Student: Which surface of the target, a bacterial GAF domain-containing protein, does this 79-residue minibinder cover?

Target: MIDEQSLSFRRIPLYERLYTQLDELISLKSPNLIAGMATMAALLHAKLSHHFWTGFYFVAGEDELHVGPYQGSVACQILKGRGVCLACVRTGEPVIVPDVEAFPGHIACDSRSKSEIVIPLKKNGKVVAVLDIDSDKLAQFDAGDAEHLQKIVNLLIPLIESFPG

Starting binder: MSEEDKILDRFRKLAKEALKGEKVLSIDYTPDGSIIYDIEGYTAIFRFKNGKLTYELKGKKSNKELKKKLDKLVKEMNQ

The predicted pose of the binder on its target:
């Protein structure tokens, strides 16, 4: 049930416009997964307020993620063994962290991070990458954000086979 | 990996298997330590108390099949 006073409810028009813009850019113009991811990170980062980091991590093994295209401060190059992104990979579902200091095993790549949302990109039910968005304010994301961001991330699905490796 | 990290990783794997076929929309890791699965039409709130997993299931209508899956998850986790 969507709370009409929530941040995510107020963001619905923005998410709808972002979806339309990204669908045109990615579906019609992006030549491969890397280009699509870079375009998505750039537009999301430019348009969503209170987010200091927006980027992707690729699944590089059962217990390991490698940084992909991103916007914001320099990030951890490798995430291993724990953390919000790996939790998302483990479940295959969006993960919402209202307070990163309360998340067991949080990896603090940047001390500014206070809340986080991670959205999986899946191929045939298997997570191949995640979109990670970090905010310097508490409780910036909820289930409504996850719903809309998942629709946006899913625009990359046709490009997954175009990534070398 | 800490012991807590291992317990949560096991929980995530068991939860994924137990909820196979359910539409899980998001997972919220709340500051009070609960883990909330938003399952279309329902909310499953998990907590660890004294090393044991418990849950509360909220929704407008009862769902006996989902409750069975969650009971099995908790039983398996607490073995």
């Amino acid at each position: 049930m969507i709370d009409e006073q929530s941040l995510s409810f107020r963001r619905i028009p923005l998410y709808e416009r972002l979806y339309t813009q990204l669908d045109e850019l990615i579906s019609l113009k992006s030549p491969n997964l890397i280009a699509g991811m870079a375009t998505m990170a750039a537009l999301l980062h430019a348009k969503l307020s209170h987010h200091f980091w927006t980027g992707f991590y690729f699944v590089a093994g059962e217990d390991e993620l490698h940084v992909g295209p991103y916007q914001g401060s320099v990030a951890c190059q490798i995430l291993k063994g724990r953390g919000v992104c790996l939790a998302c990979v483990r479940t295959g579902e969006p993960v919402i962290v209202p307070d990163v200091e309360a998340f067991p095993g949080h990896i603090a790549c940047d001390s500014r991070s206070k809340s986080e949302i991670v959205i999986p990109l899946k191929k045939n039910g298997k997570v191949v990458a995640v979109l990670d968005i970090d905010s310097d304010k508490l409780a910036q994301f909820d289930a409504g954000d996850a719903e809309h961001l998942q629709k946006i991330v899913n625009l990359l699905i046709p490009l997954i086979e175009s990534f070398p490796g | 990996m800490s012991e807590e990290d291992k317990i949560l990783d096991r929980f995530r794997k068991l939860a994924k298997e137990a909820l196979k076929g359910e539409k899980v929309l998001s997972i919220d890791y709340t500051p009070d330590g609960s883990i909330i699965y938003d399952i279309e039409g329902y909310t499953a709130i998990f907590r660890f108390k004294n090393g044991k997993l418990t849950y509360e299931l909220k929704g407008k209508k009862s769902n006996k099949e989902l409750k069975k899956k969650l009971d099995k998850l908790v039983k398996e986790m607490n073995q």

Tutor: The binder's first strand pairs with the target's backbone at Pro94 and Ile96, while its first helix lies across the target's helical Ala87, Arg90 and Thr91 and the loop around Pro104. All structures and outcomes here are computed predictions about the interface, not measurements.

Student: Asp38, on the binder's second strand, grazes target Ala143. Would you keep the D38M variant or drop it?

Tutor: Drop it; predicted binding suffers badly. No reliable bound arrangement emerges, which so faint a contact doesn't explain.

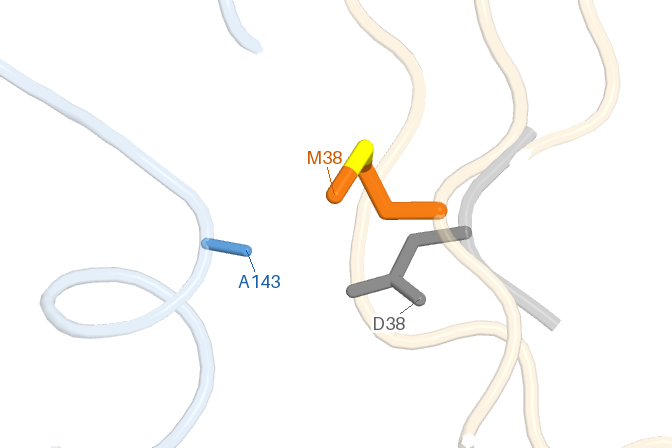
D38M beside target Ala143, with the old side chain gray, the new one orange and target residues blue. Only one of the repeated predictions is pictured each time, with dashes for its possible hydrogen bonds; the discussion ignores those that don't recur across predictions.

Student: Binder Arg12, in the first helix, rests against target Ala87, Arg90 and Thr91. True or false: R12K strengthens binding.

Tutor: False; modelled binding gets much weaker, and the binder's placement becomes uncertain. Lysine keeps the charge, so arginine's broad, flat end may be what matters.

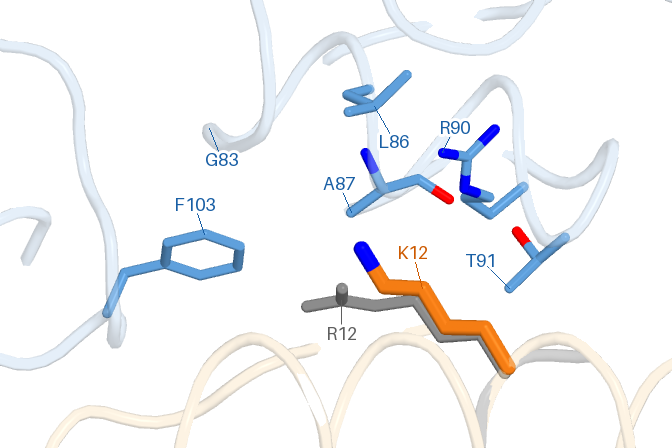
R12K overlaid on the baseline pose, near target Ala87, Arg90 and Thr91.

Student: Leu8, on the same helix, meets target Pro104. Does L8A disrupt the association?

Tutor: Yes, severely, according to the prediction, which finds no convincing complex. Alanine is probably too short to cover the proline's nonpolar ring.

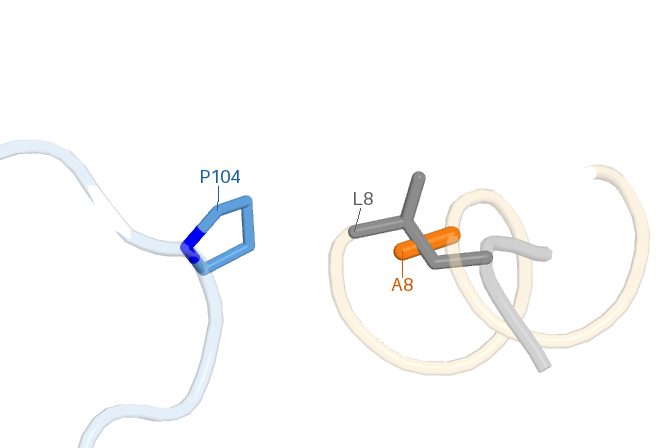
L8A beside target Pro104.

Student: Binder Tyr29, on the first strand, touches target Val95 and Phe103 and pairs with Ile96's backbone. What happens with R12F+Y29W, which also replaces the arginine facing the target's helix?

Tutor: Predicted binding deteriorates sharply, leaving no dependable contacts to inspect. Larger rings might crowd the interface, but this step can't separate the substitutions.

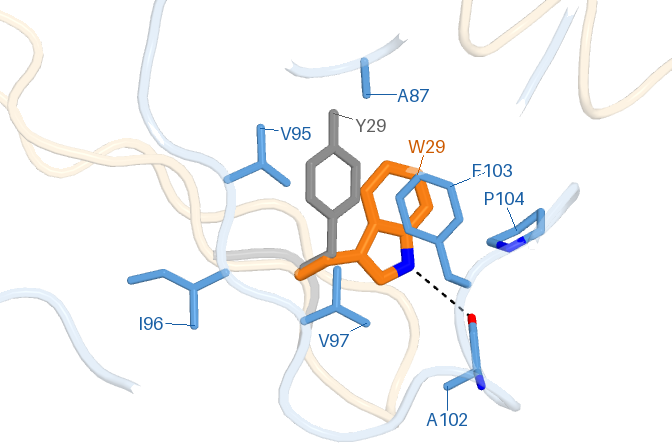
Y29W among target Val95, Ile96, Phe103 and their neighbours.

Student: Lys16, on the binder's first helix, leans on target Thr91. Does K16S push affinity up or down?

Tutor: Far down, in the prediction, with no clear docking position. Serine presumably lacks the reach to cover that threonine.

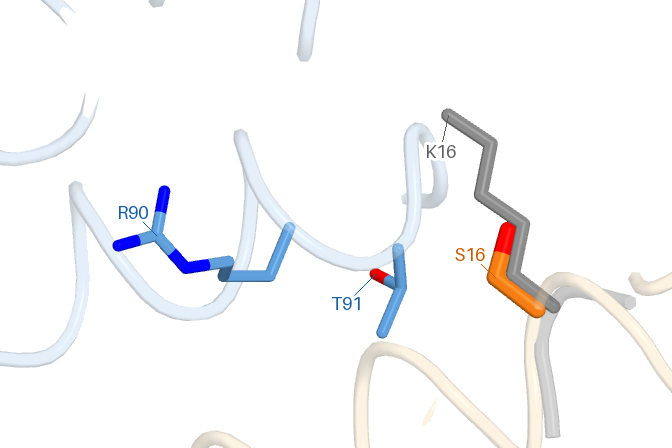
K16S near target Arg90 and Thr91.

Student: Tyr37, on the binder's second strand, only brushes target Thr91. Should we expect Y37D to improve things?

Tutor: No, expect a steep decline and an ill-defined complex. Trading an aromatic ring for a small charged group may unsettle the binder's own fold.

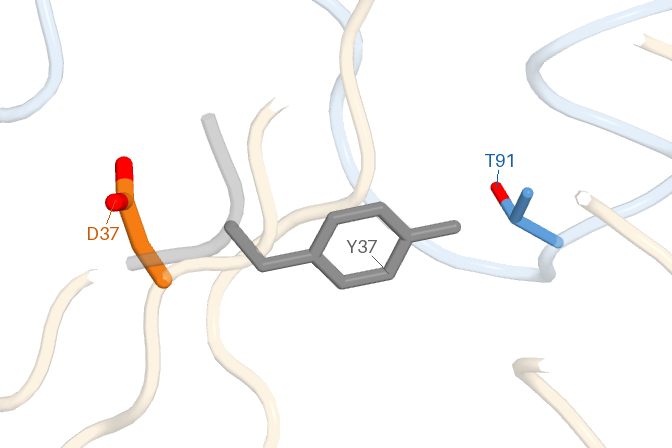
Y37D superimposed on the baseline pose, beside target Thr91.

Student: Glu4, early in the binder's first helix, lies against target Pro104. Would you keep E4R?

Tutor: Drop it; computed binding suffers greatly, and the binder has no settled placement. The charge reverses, but glutamate had no salt bridge to the target, so the cause is unclear.

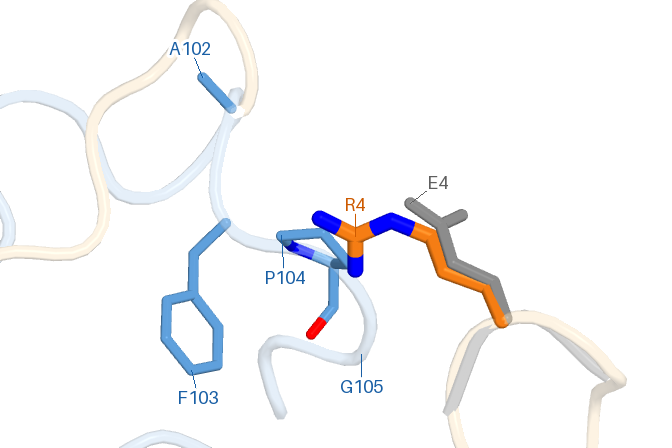
E4R overlaid on the baseline pose, by target Phe103, Pro104 and Gly105.

Student: The binder's helical Lys13 touches the similarly charged target Arg90, and its strand residue Ser26 skims target Pro94, Ile96, Ala143 and Ala146. True or false: K13R+S26N strengthens binding.

Tutor: False; predicted binding gets far weaker, without a trustworthy complex. Arginine may preserve the repulsion, and asparagine often suits strands poorly, but neither is tested alone.

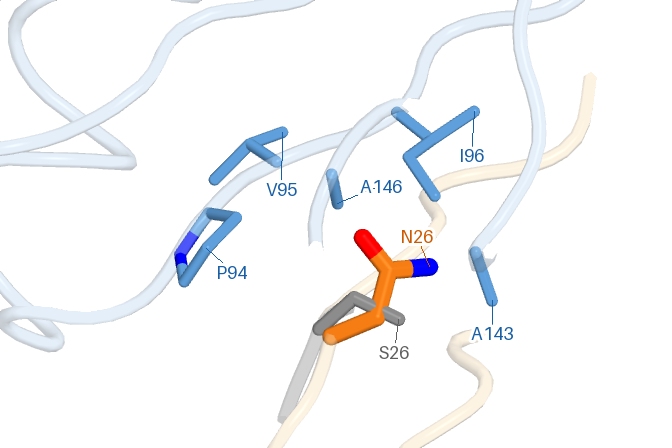
S26N placed on the baseline pose, near target Pro94, Ile96, Ala143 and Ala146.

Student: Asp5, in the binder's first helix, hardly reaches target Arg82, Pro104 and Gly105. Does D5E disrupt the association?

Tutor: No, association is predicted to improve, and this becomes the baseline. Glu5 forms a salt bridge with Arg82, nestles against Pro104 and Gly105, and hydrogen-bonds to Gly105's backbone. One extra methylene apparently brings the same charge within reach of its partners.

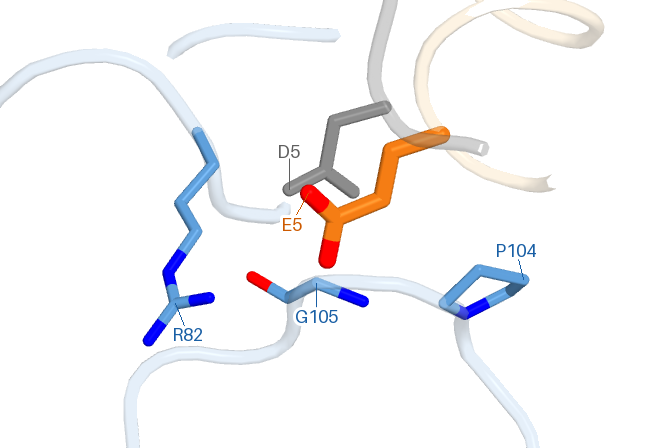
D5E with target Arg82, Pro104 and Gly105.

Student: Binder Arg12 now touches target Ala87 and Thr91, close to positive Arg90. Binder Ile27, on the first strand, contacts target Thr91 and Glu93 and pairs with Pro94 and Ile96. What happens with R12M+I27A?

Tutor: Modelled binding deteriorates heavily, and no credible arrangement appears. Both substitutions could remove packing around Thr91, though their shares are unknown.

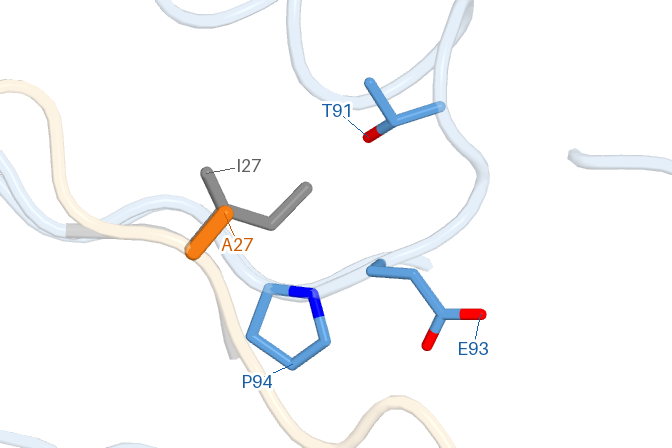
I27A overlaid on the baseline pose, near target Thr91, Glu93 and Pro94.

Student: And I27L alone, at that same contact with target Thr91 and Glu93: does affinity go up or down?

Tutor: Predicted affinity goes well down, with the binding geometry unresolved. Leucine is equally large and greasy, so shape seems important. Isoleucine branches next to the backbone, which favors strands.

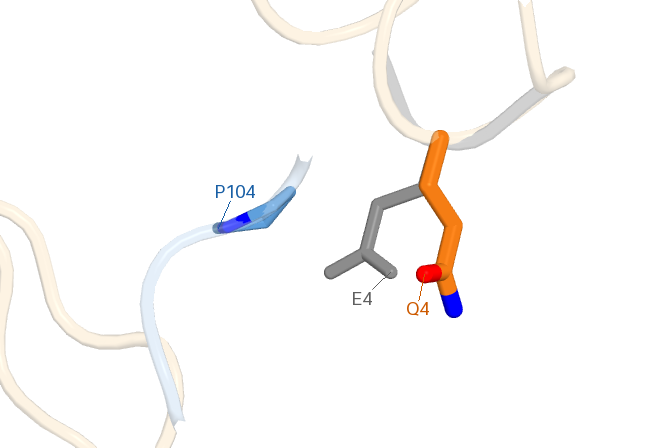
E4Q overlaid on the baseline pose, beside target Pro104.

Student: Before leaving those two positions, what about E4Q, the step that comes just ahead of I27L? It changes the binder glutamate against target Pro104. Should we expect improvement?

Tutor: No, expect a large decline, again without a reliable complex. Glutamine keeps the size but loses the charge. That suggests the acid matters, perhaps by stabilizing the start of the helix. Neither E4Q nor I27L is carried forward.

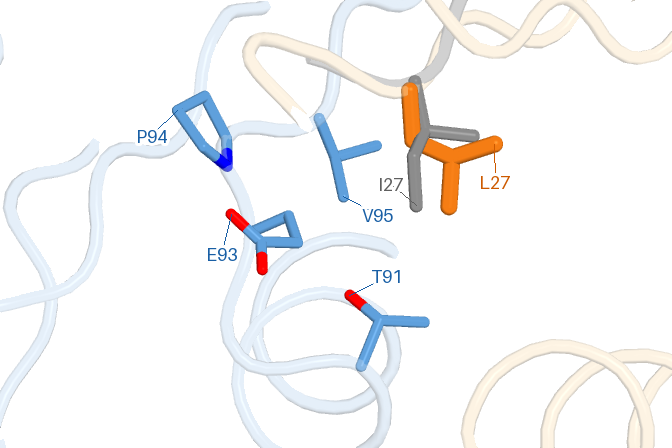
I27L superimposed on the baseline pose, near target Thr91, Glu93, Pro94 and Val95.

Student: E4L+L25K replaces the binder glutamate touching target Pro104, plus a first-strand leucine that grazes target Pro94. Keep or drop?

Tutor: Drop it; predicted binding suffers severely, and the docking is uncertain. This fits a need for the acid at binder position 4, although Lys25 could contribute.

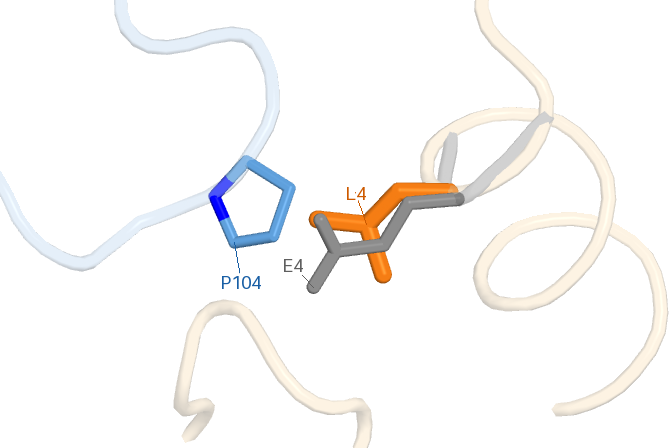
E4L placed on the baseline pose, beside target Pro104.

Student: Binder Arg12 still sits on target Ala87 and Thr91, near Arg90. True or false: R12F alone strengthens binding.

Tutor: True, computed binding improves, and Phe12 joins Glu5 in the baseline. The ring covers Ala87 and Thr91, probably supplying a flat surface without repelling Arg90. Binder Leu8 gains target Phe103, while binder Tyr29 exchanges target Val95 for Pro104. This casts suspicion on Y29W in the earlier pair, though that variant also lacked Glu5.

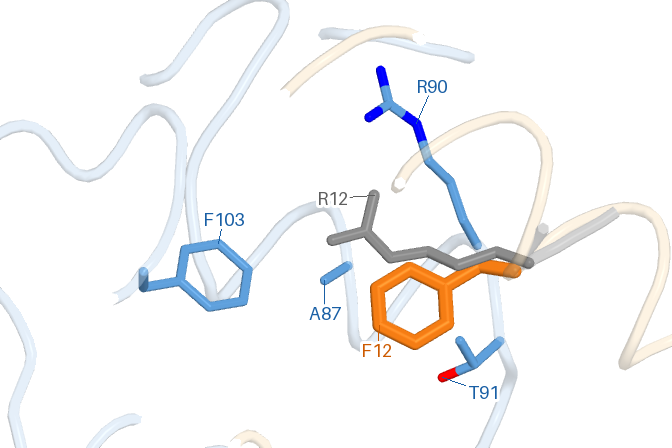
R12F among target Ala87, Arg90, Thr91 and Phe103.

Student: Binder Glu4 and Lys16 touch target Pro104 and Thr91, respectively. Does E4R+K16R disrupt the association?

Tutor: Yes, the prediction is strong disruption. Yet both contacts persist, and Arg16 hydrogen-bonds to the backbones of target Val89, Arg90 and Gly125. The contacts don't explain the loss, but E4R's earlier result makes it a plausible cause.

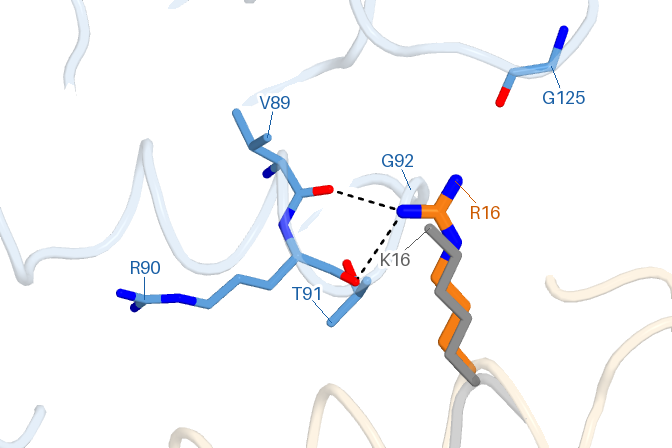
K16R near target Val89, Arg90, Thr91 and Gly125.

Student: What happens when the binder carries F12L, replacing the ring over target Ala87 and Thr91?

Tutor: Binding is expected to deteriorate greatly. Leu12 touches both residues, though binder Asp9 stops packing against target Arg90. Like lysine, leucine lacks a flat face, so being hydrophobic seems insufficient.

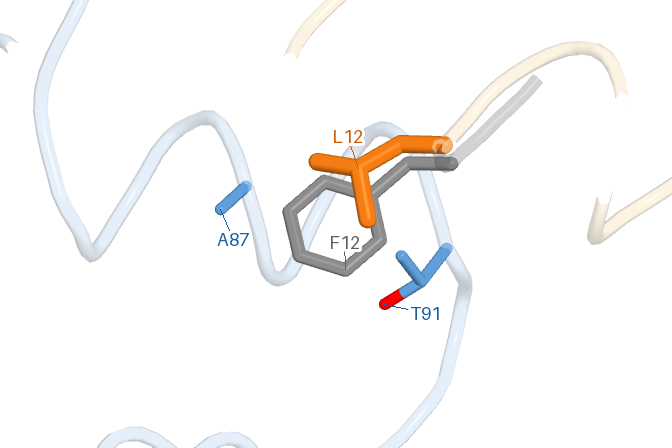
F12L beside target Ala87 and Thr91.

Student: On the binder's strands, Asp28 lies against target Ile96 and Pro98, and Asp38 just brushes target Ala143. Should we expect improvement from D28E+D38R?

Tutor: Yes, a large improvement is expected, and both enter the baseline. Glu28 keeps the same partners, and Arg38 settles against Ala143. Longer side chains may fit better, but methionine's result at 38 argues against length alone, and neither substitution is isolated. Binder Asp9 loses its packing with target Arg90 here too, so that loss is a doubtful explanation for F12L.

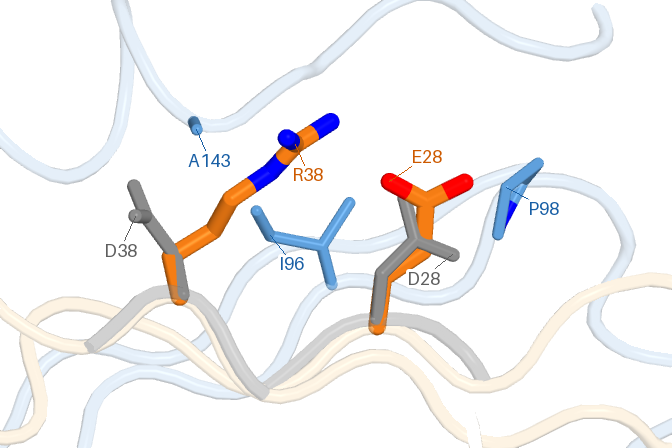
D28E+D38R with target Ile96, Pro98 and Ala143.

Student: Binder Ile27 contacts target Thr91 and Glu93, while binder Tyr37 skims Thr91. Does I27W+Y37L push affinity up or down?

Tutor: Down, as modelled, so the baseline stands. Trp27 keeps the backbone pairing and Thr91 but trades Glu93 for target Val95, and Leu37 makes no lasting target contact. Binder Lys16 loses a hydrogen bond to target Arg90's backbone, while binder Lys13 approaches that arginine's like charge. Either shift might hurt, and either substitution might be responsible.

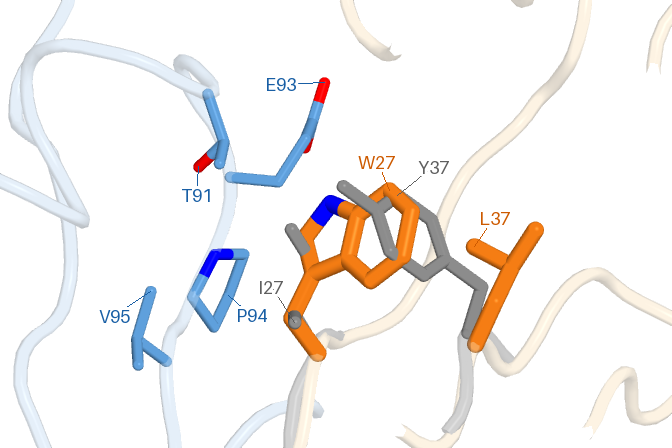
I27W+Y37L near target Thr91, Glu93, Pro94 and Val95.

Student: Which design ranks best overall?

Tutor: The one carrying D5E+R12F+D28E+D38R. It is predicted to bind far better than the start, with a confidently modelled interface.

Its sequence: MSEEEKILDRFFKLAKEALKGEKVLSIEYTPDGSIIYRIEGYTAIFRFKNGKLTYELKGKKSNKELKKKLDKLVKEMNQ

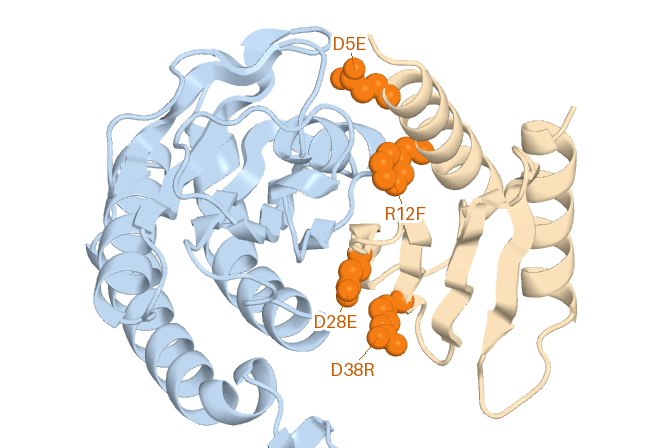
The whole final complex, with the target pale blue, the binder pale orange and side chains that differ from the start as orange spheres.

Student: So what does this target want from a binder?

Tutor: The predictions favor a strand that pairs with target Pro94 and Ile96 through binder Ile27 and Tyr29, with isoleucine's shape preferred at 27. Along the binder's helix, they favor an acid at 4, a glutamate at 5 that reaches target Arg82, and nonpolar Leu8 over target Phe103 and Pro104. Facing the target's helix, they favor a flat, uncharged ring at 12 and a long Lys16 over Thr91, with binder Asp9 bridging to Arg90. Binder Glu28 and Arg38 are favored as a pair.

They disfavor shortening binder Leu8 or Lys16, removing Glu4's charge, or placing lysine or leucine at 12. Aspartate at 37 and methionine at 38 also fare poorly, so even positions that scarcely meet the target need care.